User: What surface does this minibinder cover on its target, arginine decarboxylase from Sulfoacidibacillus?

Target: MTFIHDIQEGVRHGIELEETSSETCICSVVTHEVTMYCNTLDDTETLHREIPEIAQHALIGVIFSRVPLHSFAVSETTRGVLHGLVCAGLDVSYVTRSVSQGIREALSLYDRYSPEMEQAIHQGVQQALRDLGMKRLEDDQALDLPGYFVNQTATFGLARF

Starting binder: SEAERRARERLRQIIPKLVKRVAEQYEKNGGSMSEEELRRQIPQRVEFVREALGVRIYRRLAQ

In silico complex, binder last:
Amino acid sequence: MTFIHDIQEGVRHGIELEETSSETCICSVVTHEVTMYCNTLDDTETLHREIPEIAQHALIGVIFSRVPLHSFAVSETTRGVLHGLVCAGLDVSYVTRSVSQGIREALSLYDRYSPEMEQAIHQGVQQALRDLGMKRLEDDQALDLPGYFVNQTATFGLARF
Amino acid sequence: SEAERRARERLRQIIPKLVKRVAEQYEKNGGSMSEEELRRQIPQRVEFVREALGVRIYRRLAQ
């Protein structure tokens, strides 16, 4: 069973398993841990409500790892949380504010929030949107660019999704 | 290898939840995204899952 606080230890541990520069693994490690937690939840409304806390635990895991908390680490954590939520089936356009809020709160808890770190959050969001083939969504144009997928499924009508 | 088999099984468990939540969000939004757009995007998200998670899941299970 996976609890929300397990994200934190999972991220810290996953980064420390890397033998070299662990900054390059942050997005991948965070994506994995967030996806695994989200998949333990059946209720999508509960998942949406927990997004800021999910993001907080992810960054706290990075903070307690051996990786220095530079702008790039914050950006990659933000990107990784968004990737993980997308892998769990959420629309990236509707969750960027909640993720950003959670990262901001974790930075503030450890006295690390600054204009530079706010920029790092923004860069992580922008990179995640590029990764998913979406244009800029900073202006709340999410309804125009949802990212949805079908797995190994047979032909579907909309009523059968 | 055994790790590869377990990684594929883990991905098989992740992808159905992805599809379920995508369908829920489509229905909640009143079908505002076209059926053609939904059909186009689902394979893209599945491929994203395979790229984003496949190597990491394999590494975790191989340890």

Expert: It covers a mostly helical surface, with target V86, C87 and G89 in the middle and acidic E18, E33 and D42 around the edges. The binder presents two helices and a tail loop. All structures and changes in binding here are computed, not measured.

User: The first trial makes the binder swaps I15→M + E24→L + L53→F + R60→P. What happens?

Expert: The design comes out far behind in the prediction, with no reliable placement on the target. Originally, E24 hydrogen-bonds to target T44, L53 rests against target T31 and H32, and R60 pairs with target E33. Leucine and proline cannot supply those polar links, but no single swap can be blamed.

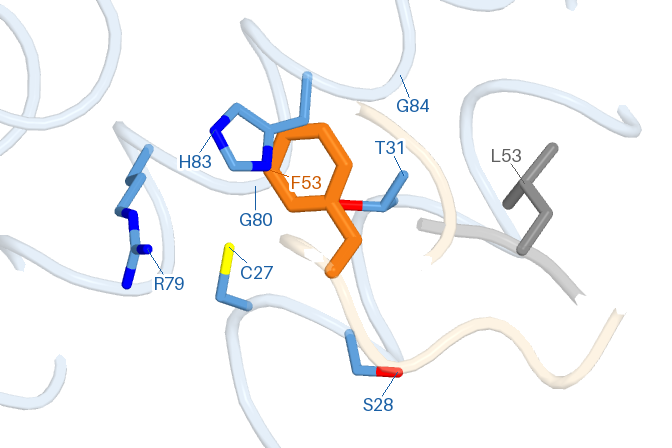
L53→F on the earlier pose near target T31 and H83, with the old side chain gray, the new one orange and target residues blue. Throughout, dashed lines are the polar contacts of just the one model drawn; the text counts only contacts that most of the models share.

User: What about K17→L + V22→A + I42→V + P43→F?

Expert: The modelled interface deteriorates sharply, leaving no dependable pose. On helix 1, leucine cannot reproduce K17's salt bridge to target D42, and alanine offers target G89 less surface than V22. Either might contribute, as might the helix 2 swaps.

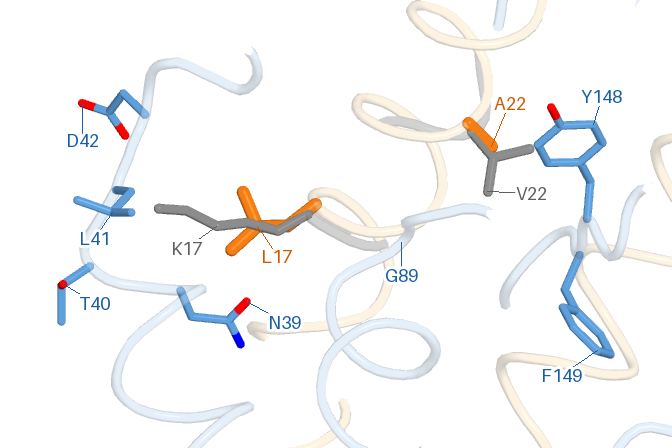
K17→L and V22→A on the earlier pose near target N39, D42 and G89.

User: And Q25→K + R45→I?

Expert: Binding is predicted to weaken greatly, and the placement becomes uncertain. Q25 and R45 hydrogen-bond to the target backbone at G89 and L90 respectively; the trial cannot separate their roles.

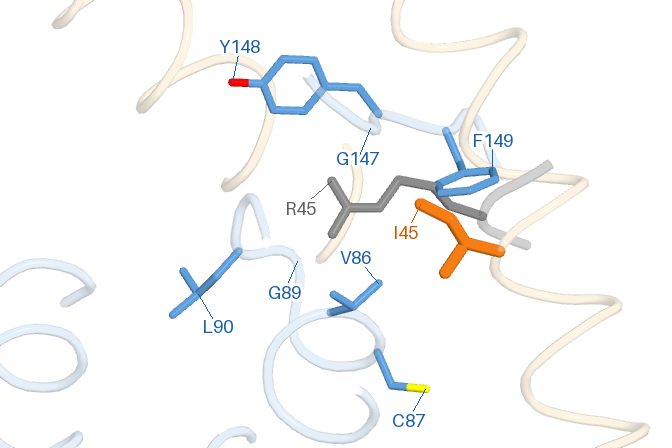
R45→I on the earlier pose near target L90 and F149.

User: How does R40→Q + Q41→K + R45→N + V46→T fare?

Expert: It comes out far behind in the prediction, without a convincing pose. Of these helix 2 residues, only R45 has substantial contacts. Asparagine may be too short to replace them, though the other swaps cloud that inference.

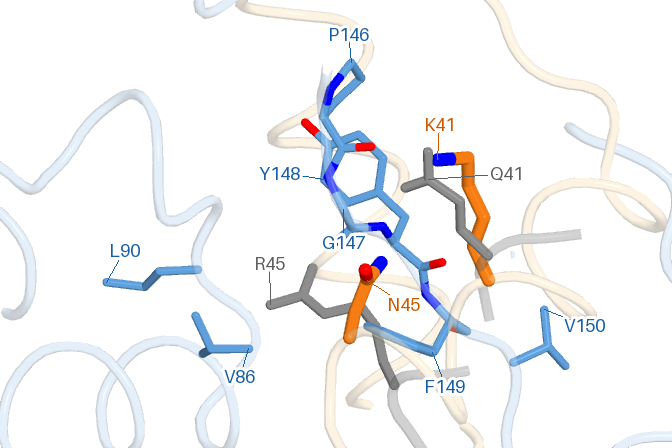
R45→N and Q41→K on the earlier pose near target L90 and F149.

User: What does V49→I do alone?

Expert: It is predicted to diminish binding severely. V49 sits against target C87, and with isoleucine no trustworthy pose emerges. Perhaps this spot has no room for an extra carbon.

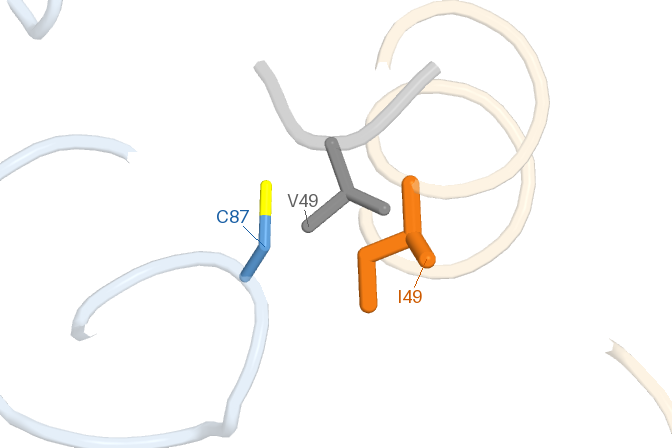
V49→I beside target C87.

User: And R60→T, in the tail?

Expert: Predicted binding is about unchanged, so the starting design remains the baseline. Threonine gives up the salt bridge to target E33 and the hydrogen bond to target G10, only grazing target H32. Those links appear dispensable here.

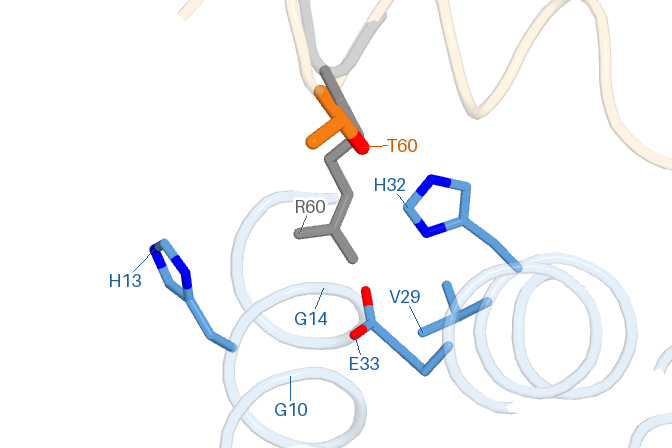
R60→T near target G10, H32 and E33.

User: Next door, L61→F?

Expert: The modelled interface improves, and this becomes the baseline. Neither side chain touches the target consistently. The pose shifts and R60 loses its bond to target G10, so the contacts don't explain the gain.

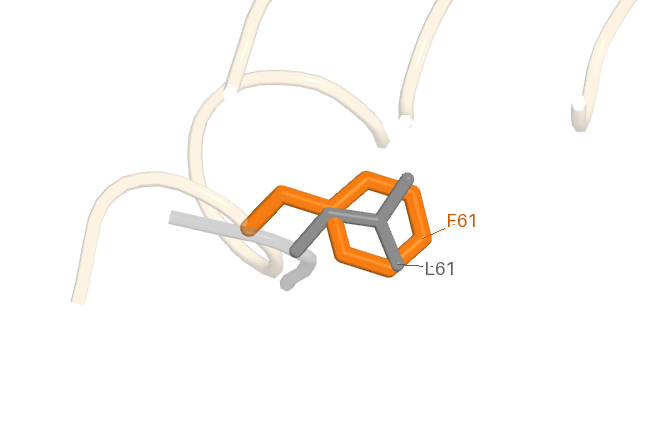
L61→F, with no target residue close enough to draw.

User: What follows from L18→Q + Q25→E + R45→K + F48→Y?

Expert: Binding is predicted to weaken. Binder E25 trades a backbone hydrogen bond at target G89 for one to target H48, and Y48 adds hydrogen bonding to target H83. Still, Q18 and Y48 bring polar groups to the greasy patch around target C87, where shedding water may cost more than the bonds repay.

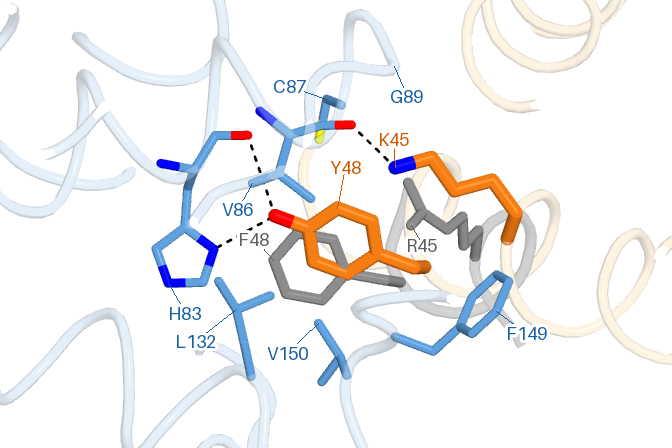
F48→Y and R45→K near target H83, C87 and F149.

User: And L18→M + N29→D + P43→A + R45→L?

Expert: This comes out far ahead in the prediction and becomes the baseline. Flexible M18 settles against target C87, A88 and G89, which leucine only brushed. D29 gains a hydrogen bond to target Y94, and A43 meets target F156. L45 merely skims target V86, so arginine is not essential there. The credit belongs to the group.

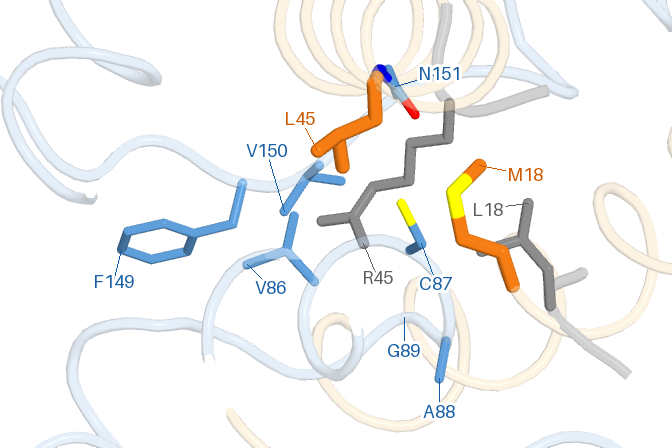
R45→L and L18→M near target V86, C87 and G89.

User: What about K17→N?

Expert: The modelled interface holds roughly steady, and the swap is not kept. The short asparagine loses the salt bridge to target D42 and the backbone bond to target N39. Exposed polar links may contribute little because water competes for them.

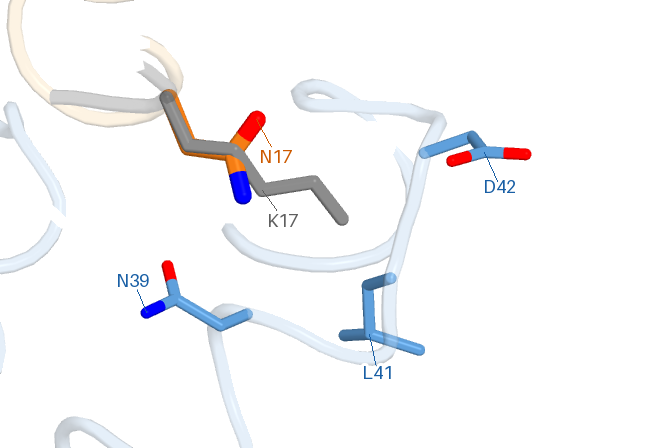
K17→N near target N39 and D42.

User: How about I42→F + Q44→Y?

Expert: They are predicted to diminish binding greatly, with no credible pose. I42 has no lasting target contact, and Q44 only brushes target N151. The rings might crowd the interface or disturb helix 2.

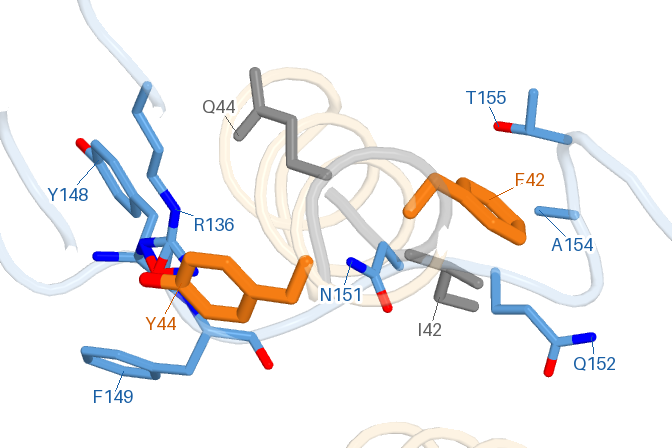
Q44→Y and I42→F on the earlier pose near target R136, F149 and N151.

User: And R39→Q?

Expert: The design comes out about level in the prediction, and the baseline stays. Glutamine drops the arginine's contact with target L158, which suggests that this contact matters little.

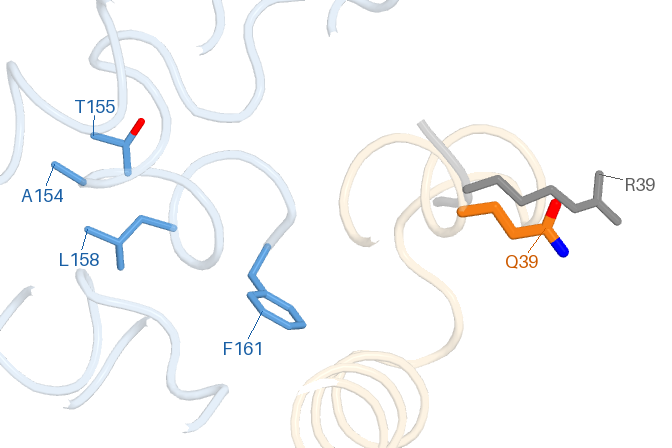
R39→Q near target L158 and F161.

User: What does Q25→Y do?

Expert: The modelled interface deteriorates badly, and no pose is reliable. In the baseline, Q25 lies against target Y94. A rigid ring may fit that space poorly.

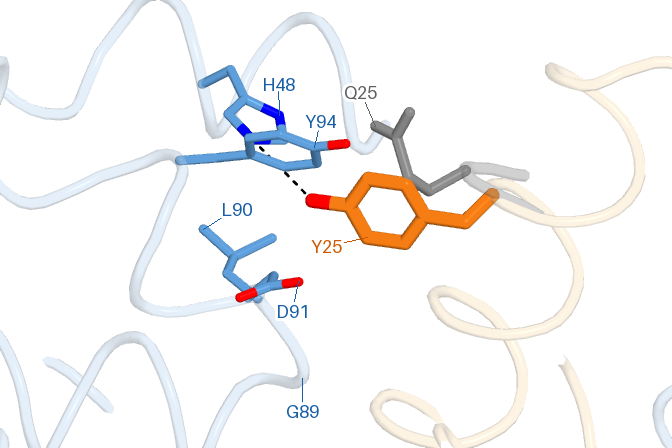
Q25→Y near target L90, D91 and Y94.

User: And M18→T + Q25→F + M33→Y + I42→H?

Expert: Binding is predicted to weaken greatly. T18 hydrogen-bonds to the target backbone at C87 but no longer covers G89. F25 meets target D91 and Y94, while binder D29 loses its bond to Y94. The ring may displace that bond, though the other swaps could matter too.

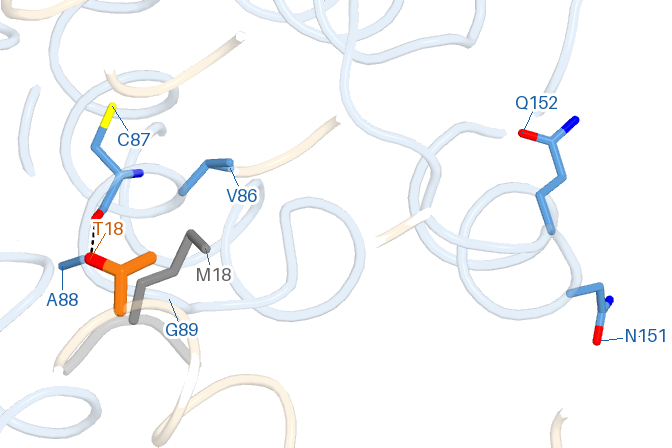
M18→T near target C87, A88 and G89.

User: What happens with R10→F + Q41→K?

Expert: The pair is predicted to boost binding and becomes the baseline. F10 lays its ring against target T35 and M36, where arginine hardly reached. K41 exchanges a backbone bond at target F149 for a salt bridge with target D91, and binder Q13 gains a bond to target N39. Both swaps suit their surroundings, but neither is tested alone.

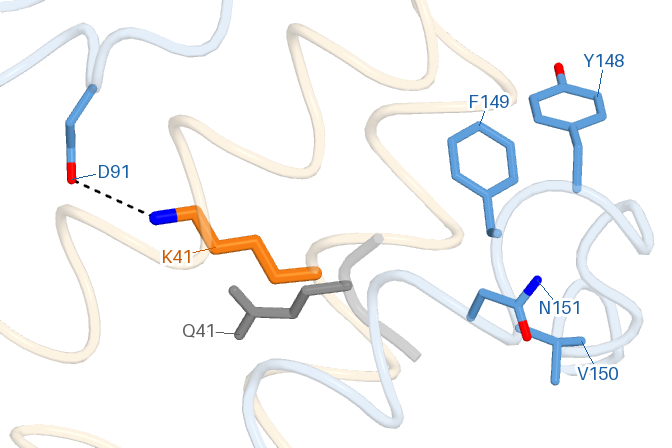
Q41→K near target D91 and F149.

User: And I15→F + I42→L + F48→I + R60→V?

Expert: The design comes out far behind in the prediction, although F15 gains contacts around target F149. I48 keeps the same neighbours, including target V86 and L132, but may fill the space less well. V60 loses the salt bridge to target E33, a loss tolerated earlier with threonine, so the cause is unclear.

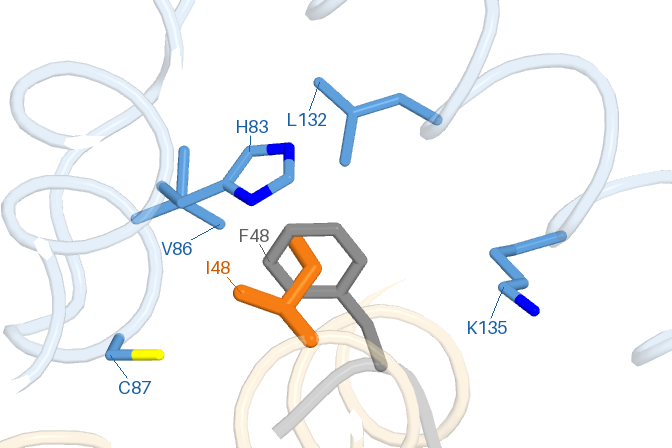
F48→I near target H83, V86 and L132.

User: What about Q44→A?

Expert: It is predicted to diminish binding sharply. Q44 rests against target R136, whereas alanine meets target F149 in a shifted pose. Binder Q13 and I14 also lose target N39, suggesting that the glutamine helps seat the whole binder.

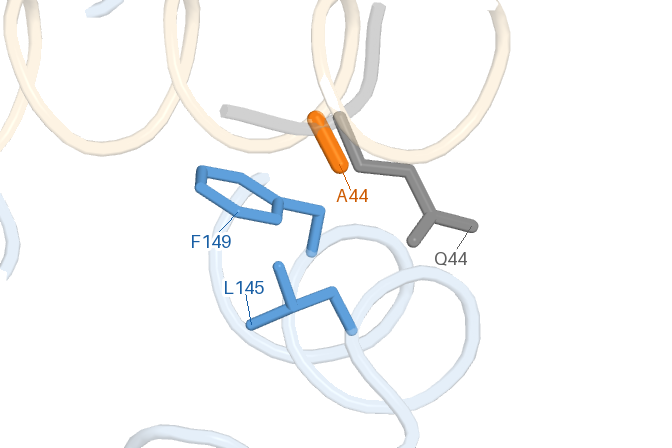
Q44→A near target L145 and F149, with the old binder laid onto the new pose.

User: And R56→K?

Expert: The modelled interface deteriorates greatly despite the conserved charge. The salt bridge to target E18 fades to a glancing touch, and binder Y58 loses target G14 and V29. Arginine's longer reach and broad charged tip may hold the tail in place.

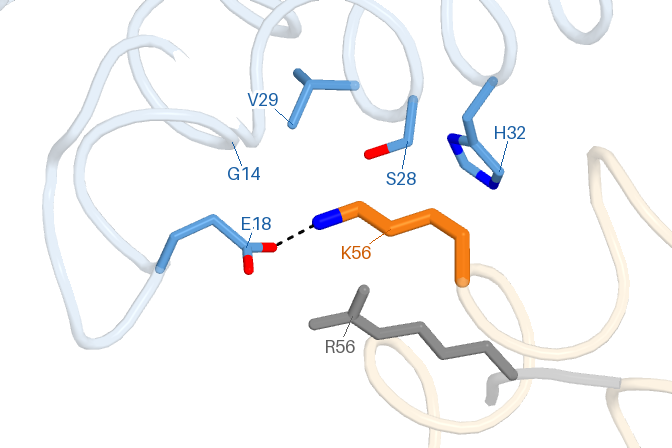
R56→K near target E18, V29 and H32.

User: Which design is best overall?

Expert: The one carrying R10→F + L18→M + N29→D + Q41→K + P43→A + R45→L + L61→F. It comes out far ahead of the start in the prediction, with a confidently modelled interface.

Its sequence: SEAERRAREFLRQIIPKMVKRVAEQYEKDGGSMSEEELRRKIAQLVEFVREALGVRIYRRFAQ

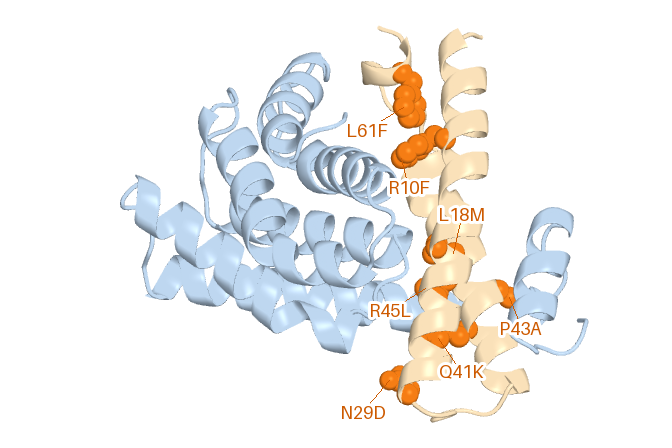
The final complex, with the target pale blue, the binder pale orange and the changed side chains as orange spheres.

User: What does this target want from a binder?

Expert: The predictions favor a snug nonpolar centre, with binder M18, F48, V49 and L53 around target C87, and F10 against target M36. Around it they favor binder Q25 and D29 at target Y94, K41 at target D91, Q44 at target R136 and R56 at target E18. Binder R21 links to the target backbone at L41 and A88, though it is never varied.

The firmest evidence, from single swaps, supports Q25, Q44, V49, R56 and F61; the other preferences rest on grouped swaps or contacts alone. Binder positions 17, 39 and 60 each tolerate a smaller polar residue. The predictions argue against extra bulk at 49, rings at 25, alanine at 44, lysine at 56 and, more tentatively, polar groups in the centre.